A tryptophan sits among valines, a proline, a leucine and a methionine on the surface of our target, the retrovirus-related Pol polyprotein from transposon TNT 1-94-like beta-barrel domain-containing protein of Aspergillus. An 85-residue helical minibinder faces this patch.

Target sequence: MTTTMRTHDDFLADQDEPEQPTKRNKVTHPANRICYDWMVVSGNCHYARDRAVFTTYRSVDLRLKNNIFNPTDELHVAGVGTVHLTVCRSPQDPTSHVIVLEDVLHIPEAVCNGFNPLLFGSSMSCNTDYWEGADRSGQPVWFSLPFAGHTRLVLAGDPKGESELIEGRYYTLSLYITPEEKRDLAAGVVNGNGVAF

Starting binder: SINLEDHLAVKLEFDQAEEMIKENEPADRIKFMLNFLVKELKSKPRKDGLEVLGRVKRLLREYGFYEALKDARKEFERRIREAAN

Here is the predicted structure of the unmutated complex.
């Protein structure tokens, strides 16, 4: 079986998905209310809602065409940096493991965080009721479980925090930035114009 | 209801999957992208998502990734046009 999914089901059958109003405004999150929802996404970015989760950080000021959360609005990127996540390795081996995400976009308006396995670069398997990744030696390094109609990375210790995802509501969580946006981001990092960081 | 503009992000995901197949990326990466698309389609209104999901699973099993992607994309776009009318 190449894919293990709950294909026939019915958990989506009764959903009625009126869209959120397009006027959703930016919310400033208190420092002590961290979102621990790291959703498995595709696209070409990782992203995080909260400044506090970054271990390295540089400020930027980039406006993206918003192709997630609320596509009719722009999406502000406030910074870029490194995030260290302490995860459980697998359902059968819940020992802790630290994964390091590079070039994570800080998006304060996000309703969750985005973990992109294509960028992280582990192997990937979707042949069970959950998704998982392993290193080159075949040792498990992360897994994810269903949450809010998507799949959420399992963090060690099951931390409790703020969750803005609503069960049954339609979300598109995979962020695509254009080649121009990617160059603008890199110029802020690489450019010899003395841009901070 | 569904319209074509509301599904731009899904079209970008189809585009990514097609590019990965064209570039001959490793099989586990392509399988991830196809399964991600399947999961995204299940989160849509039940009729549209379930029919496309069944088709993608069958084709993944029988015919390989590229044909499965082409058929899923055609079916998704067909439903969007019909729902918009």
């Amino acid at each position: 079986m190449t894919t293990t999914m709950r294909t026939h089901d019915d958990f989506l059958a009764d959903q009625d998905e009126p869209e959120q109003p397009t006027k959703r405004n930016k919310v400033t999150h208190p420092a002590n209310r961290i979102c621990y929802d790291w959703m498995v996404v595709s696209g070409n970015c990782h992203y995080a809602r909260d400044r506090a989760v970054f271990t390295t950080y540089r400020s930027v000021d980039l406006r993206l065409k918003n192709n997630i959360f609320n596509p009719t609005d722009e999406l502000h990127v406030a910074g870029v940096g490194t995030v260290h996540l302490t995860v459980c390795r697998s359902p059968q081996d819940p020992t802790s493991h630290v994964i390091v995400l590079e070039d994570v976009l800080h998006i304060p308006e996000a309703v969750c965080n985005g973990f992109n396995p294509l960028l992280f670069g582990s192997s990937m398997s979707c042949n069970t009721d959950y998704w998982e990744g392993a290193d080159r030696s075949g040792q498990p390094v992360w897994f994810s479980l269903p949450f809010a109609g998507h799949t959420r990375l399992v963090l060690a210790g099951d931390p409790k925090g703020e969750s803005e995802l609503i069960e049954g509501r339609y979300y598109t969580l995979s962020l695509y930035i254009t080649p121009e946006e990617k160059r603008d981001l890199a110029a802020g990092v690489v450019n010899g114009n003395g841009v901070a960081f | 209801s569904i319209n074509l503009e509301d599904h731009l992000a899904v079209k970008l995901e189809f585009d990514q999957a097609e590019e990965m197949i064209k570039e001959n990326e490793p099989a586990d990466r392509i399988k991830f992208m196809l399964n991600f698309l399947v999961k995204e389609l299940k989160s849509k209104p039940r009729k549209d998502g379930l029919e496309v999901l069944g088709r993608v699973k069958r084709l993944l099993r029988e015919y390989g990734f590229y044909e499965a992607l082409k058929d899923a994309r055609k079916e998704f776009e067909r439903r969007i046009r019909e729902a918009a009318n």

All structures here are computed rather than measured, as is every verdict on binding. The binder's second helix lies against that tryptophan, W131, while its first helix meets target Y176. Each mutant is built on and compared with the reference, the best design so far, initially the starting binder.

## Position 29

Is R29->V better, worse or a tie? Far worse, by prediction. In the reference, this second-helix arginine rests against target L118 and M124 and hydrogen-bonds to the L118 backbone. With valine, no reliable bound arrangement emerges, perhaps because it has neither the reach nor a side-chain hydrogen-bond donor.

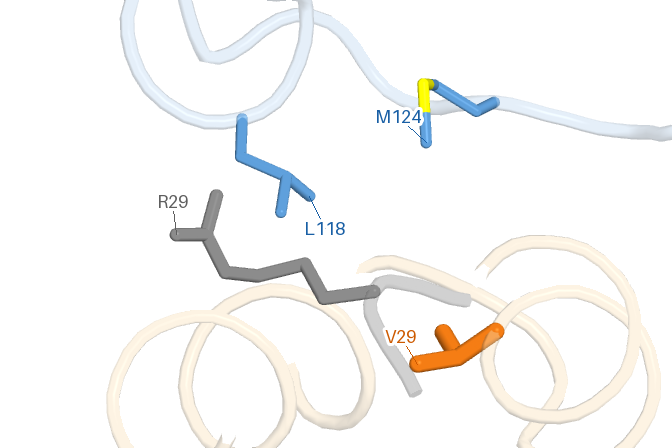
R29->V is shown with the old side chain in gray, the new one in orange, and target L118 and M124 in blue. These views use one predicted model apiece and draw its polar contacts as dashes; some don't hold up in repeat predictions, and the text doesn't count them.

## Position 43

Would S43->Q help or hurt? Neither, really: predicted binding is about the same. At the end of the second helix, serine touches target Y170. Glutamine instead bonds to the backbone of target G149 as the binder shifts, apparently an even trade. The reference stays.

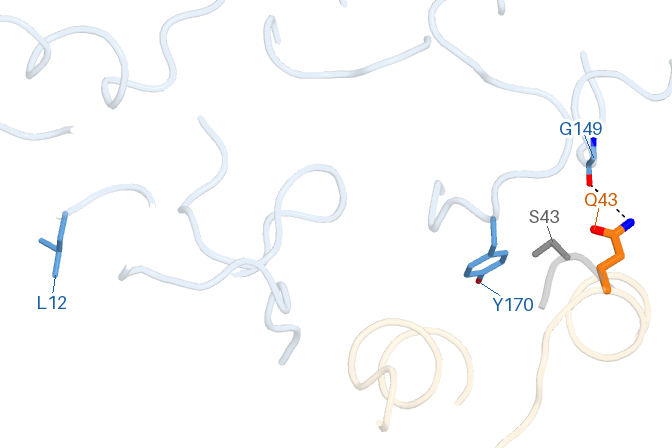
S43->Q is shown beside target G149 and Y170.

## Position 9

Would dropping A9->L mean missing a better binder? No, it is predicted to bind about as well. This first-helix alanine only grazes target T172, whereas leucine reaches Y176. As the binder moves, its F32 gains target V41 and S42, but its N35 and K39 lose C126 and W131, which may cancel the benefit.

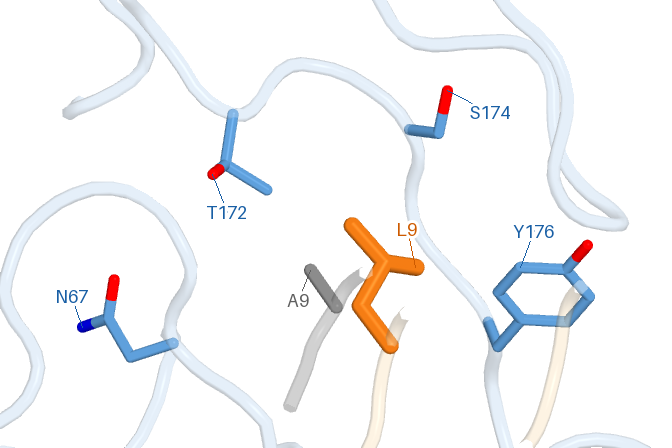
A9->L is shown with target T172, S174 and Y176.

## Positions 9 and 39

Is a colleague right that A9->Q with K39->R weakens binding? No, computed binding is comparable. Glutamine touches target T172 and Y176 and bonds to the S174 backbone. On the second helix, arginine trades lysine's contact with target W131 for hydrogen bonds to H150 and the G149 backbone. Such bonds must compete with water, which may limit their worth.

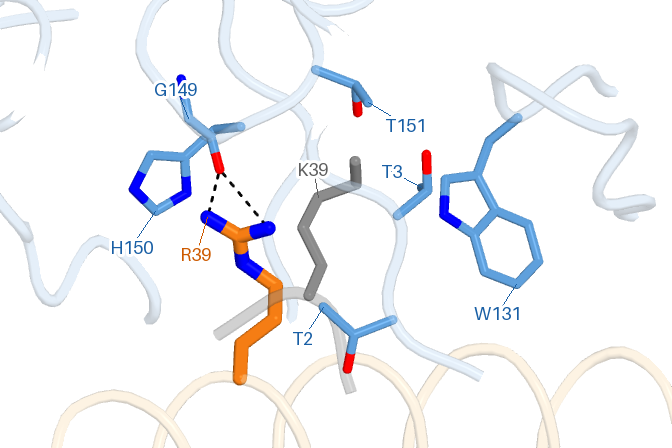
K39->R is shown with target W131, G149 and H150.

## Positions 36 and 60

True or false: F36->Y with L60->N strengthens binding? False; the prediction is essentially unchanged. Tyrosine preserves the second-helix ring's contacts with target V41, S42 and W131 and adds a hydrogen bond to S174, while binder N35 loses target C126. Position 60, on the third helix, has no lasting target contact either way.

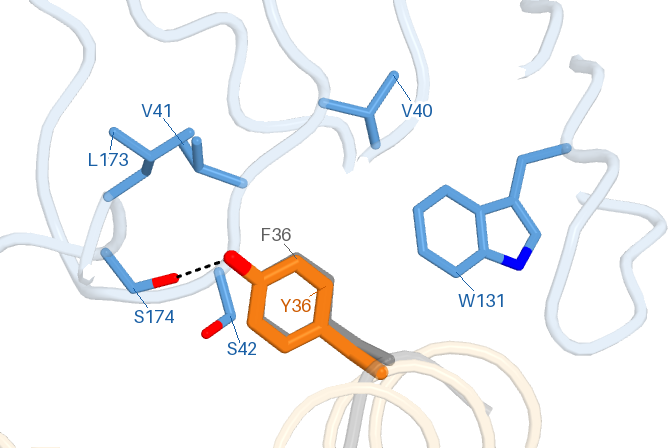
F36->Y is shown with target V41, S42, W131 and S174.

## Positions 20 and 39

Should M20->W with K39->Y be avoided? Yes, predicted binding drops sharply. In the reference, first-helix M20 touches target L118 and binder K39 lies against target W131. The mutant cannot be placed with confidence. Rigid rings may fit poorly where flexible chains sit, though either change could be responsible.

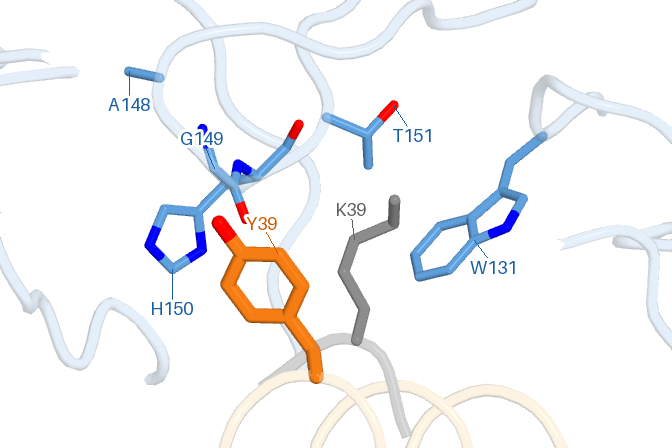
K39->Y is laid onto the reference's pose, near target W131, G149 and H150.

## Positions 32 and 35

How would you tag F32->M with N35->M: better, worse or tie? Much worse in the calculation. On the second helix, F32 nestles among target V40, P117, L118, M124 and W131, and N35 touches target C126. The mutant yields no convincing complex. Losing the ring from that hydrophobic pocket is a plausible cause, but neither change is tested alone.

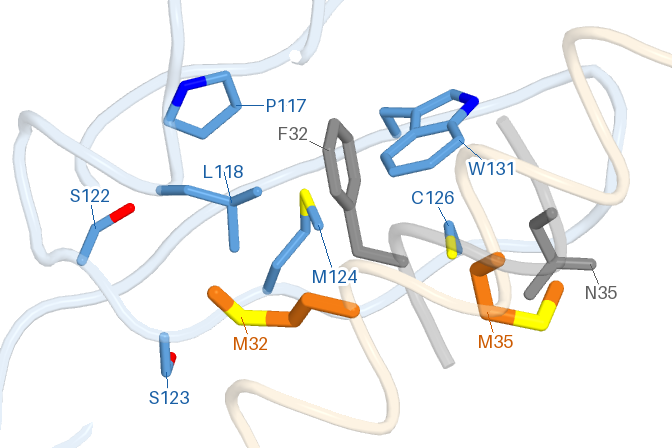
F32->M and N35->M are shown with target P117, L118, M124, C126 and W131.

## Positions 43 and 57

Would S43->P with K57->L help or hurt? The pair is predicted to hurt. Proline still touches target Y170, and third-helix position 57 makes no steady target contact before or after. The shifted binder even gains contacts, so these do not explain the decline. Proline lacks a backbone amide hydrogen and might disturb the helix end.

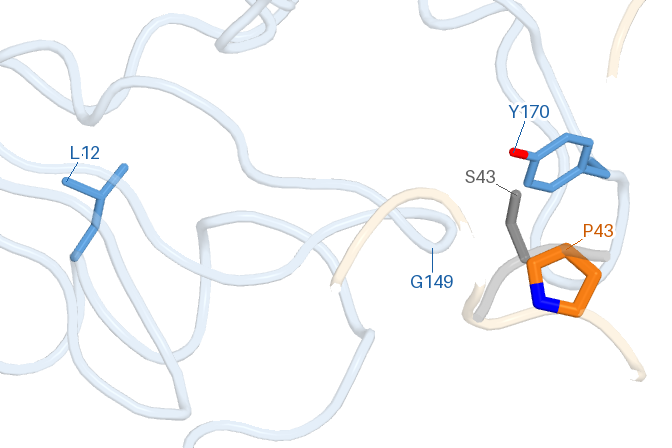
S43->P is shown beside target G149 and Y170.

## Positions 12 and 28

If we discard L12->W with D28->V, do we lose a better binder? No, modelled binding falls steeply. First-helix L12 normally leans on target Y176, and second-helix D28 bonds to the backbone of target M124. The mutant has no dependable placement. Tryptophan may be too bulky, and valine's side chain cannot hydrogen-bond; their effects cannot be separated here.

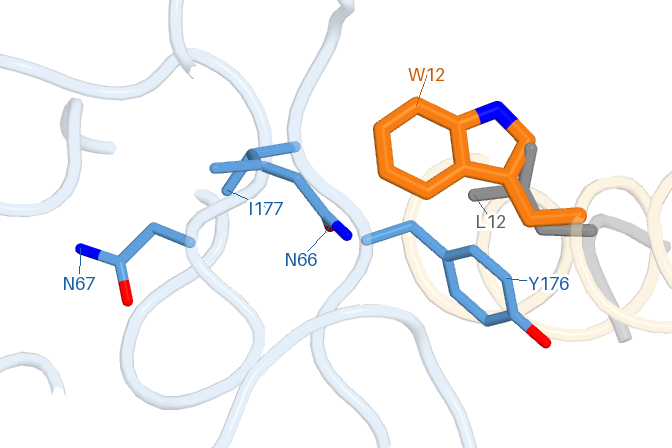
L12->W is shown with target N66, N67 and Y176.

## Positions 33 and 43

Does M33->V with S43->Q bind more poorly, as a colleague suspects? No, it is predicted to bind more strongly, and it becomes the reference. Second-helix M33 presses on target S42, whereas valine only brushes S42 and L118. Glutamine keeps the contact with target Y170.

The binder resettles: its E13 and Q16 gain hydrogen bonds to target Y176 and S42, respectively, and its F32 reaches V41, while its M20, N35 and K39 leave their old partners. Since S43->Q alone ties, the valine seems to matter, at least in this pairing, perhaps by making room near target S42.

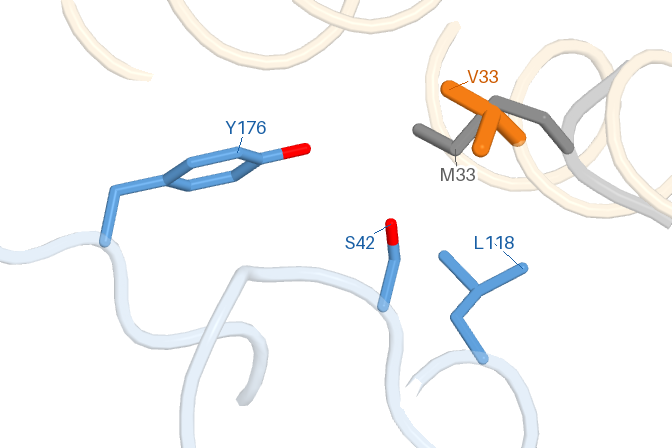
M33->V is shown with target S42, L118 and Y176.

## Position 16

True or false: Q16->V strengthens binding? False; predicted binding is far weaker. This first-helix glutamine hydrogen-bonds to target S42 and Y176. Valine still touches Y176 but makes neither bond, and binder K39 and E40 also lose hydrogen bonds as the complex shifts. Packing alone seems insufficient here.

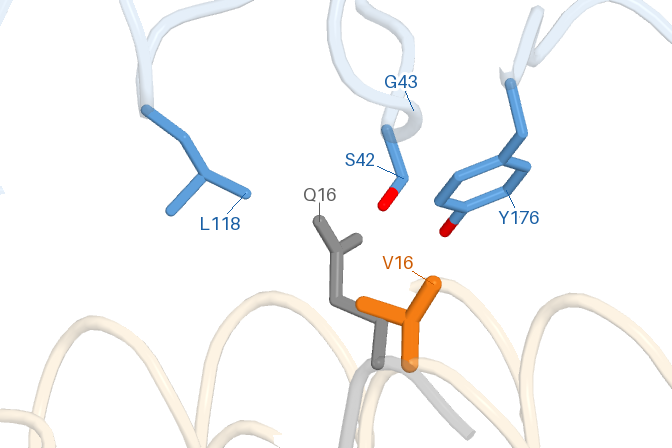
Q16->V is shown with target S42, G43 and Y176.

## Positions 33 and 39

Should we steer clear of V33->Y with K39->M? Yes, expected binding drops greatly. In the current reference, V33 scarcely meets the target, while K39 bonds to target H150 and the G149 backbone and rests on Y170. No trustworthy complex emerges for the mutant. Tyrosine may crowd the interface, methionine cannot replace lysine's bonds, and either could account for the loss.

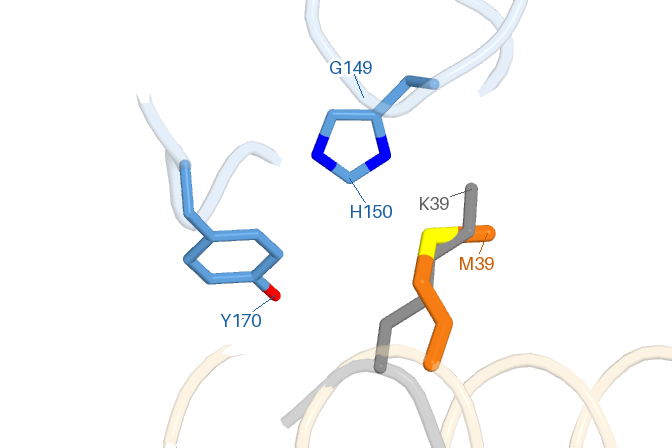
K39->M is laid onto the reference's pose, beside target G149, H150 and Y170.

## Position 73

Does R73->V rank as better, worse or a tie? Far better, by prediction, so it is carried into the reference. Neither side chain at this fourth-helix position steadily touches the target. Elsewhere, binder Q16 regains a bond to the backbone of target G43, and binder F36 gains target V40. The effect is presumably indirect, and the contacts do not reveal how it arises.

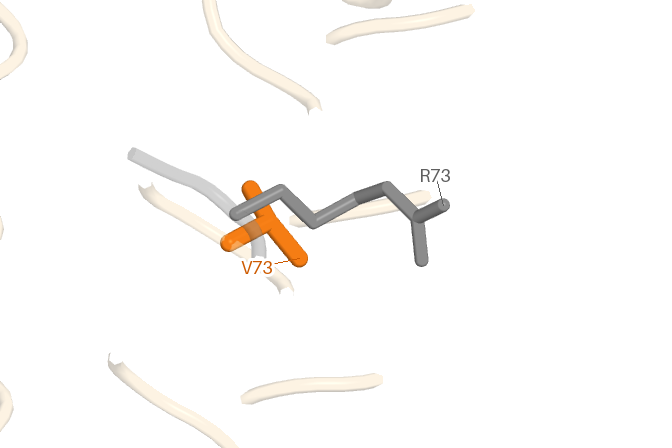
R73->V is shown with no target residue near enough to draw.

## Positions 16 and 39

Would Q16->D with K39->Q help or hurt? It hurts badly in the calculation, leaving the binder's placement uncertain. Reference Q16 bonds to target S42, G43 and Y176, and reference K39 to target G149 and H150. Both replacements are shorter and alter the charge, so either network could be disrupted.

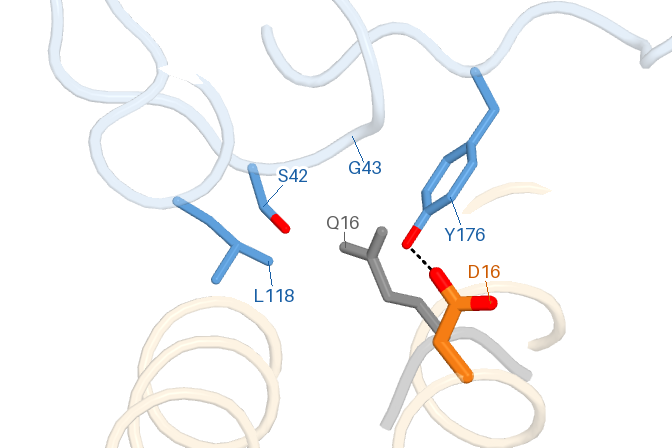
Q16->D is shown with target S42, G43 and Y176.

## Position 40

Would leaving out E40->V cost us a better binder? No, predicted binding declines sharply. This second-helix glutamate both touches and hydrogen-bonds to target Y170 and T172. Valine holds no steady contact, and binder K39 loses Y170 too. This target loop appears to need a longer, polar partner.

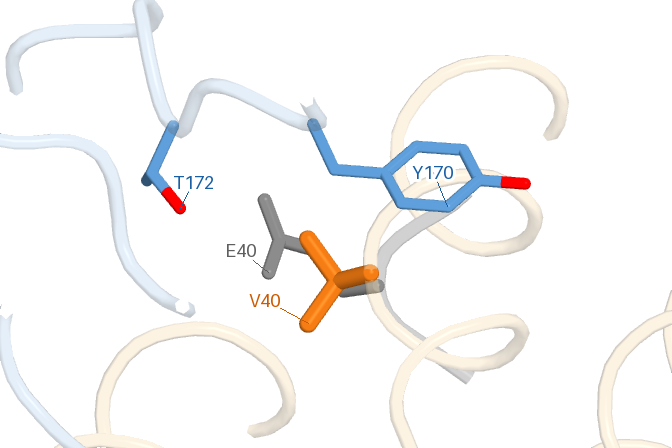
E40->V is shown beside target Y170 and T172.

## What the target wants

The best design carries M33->V, S43->Q and R73->V, and is predicted to bind far better than the start.

Final binder: SINLEDHLAVKLEFDQAEEMIKENEPADRIKFVLNFLVKELKQKPRKDGLEVLGRVKRLLREYGFYEALKDAVKEFERRIREAAN

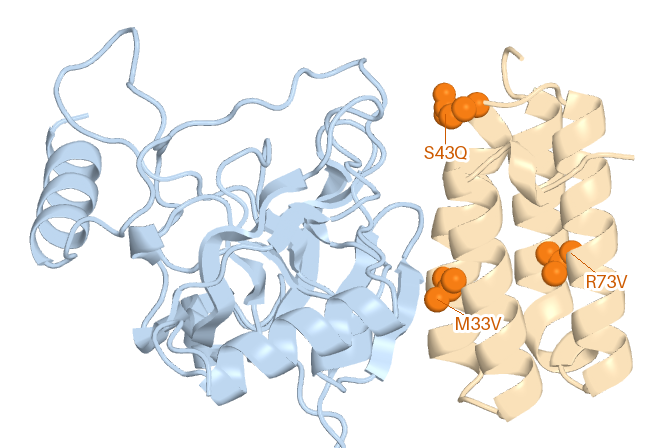
The final complex shows the target in pale blue and the binder in pale orange, with side chains that differ from the start as orange spheres.

The predictions favor an aromatic center: binder F32 in the hydrophobic pocket beside target W131, and F36 against target V40, V41 and S42, where tyrosine also seems tolerated. Around it they favor polar side chains that can reach their partners. Binder E13 and Q16 bond to target S42 and Y176, with binder L12 resting on that tyrosine. Binder D28 and R29 hold the target backbone at M124 and L118, while binder K39 and E40 engage target G149, H150, Y170 and T172.

They also favor a small valine at binder position 33, alongside Q43, and valine at 73, outside the interface. They disfavor valine in place of Q16, R29 or E40. With less certainty, because the changes come in pairs, they warn against large rings at 12, 20, 33 or 39, proline at 43, and giving up F32 or the hydrogen bonds of D28 and K39.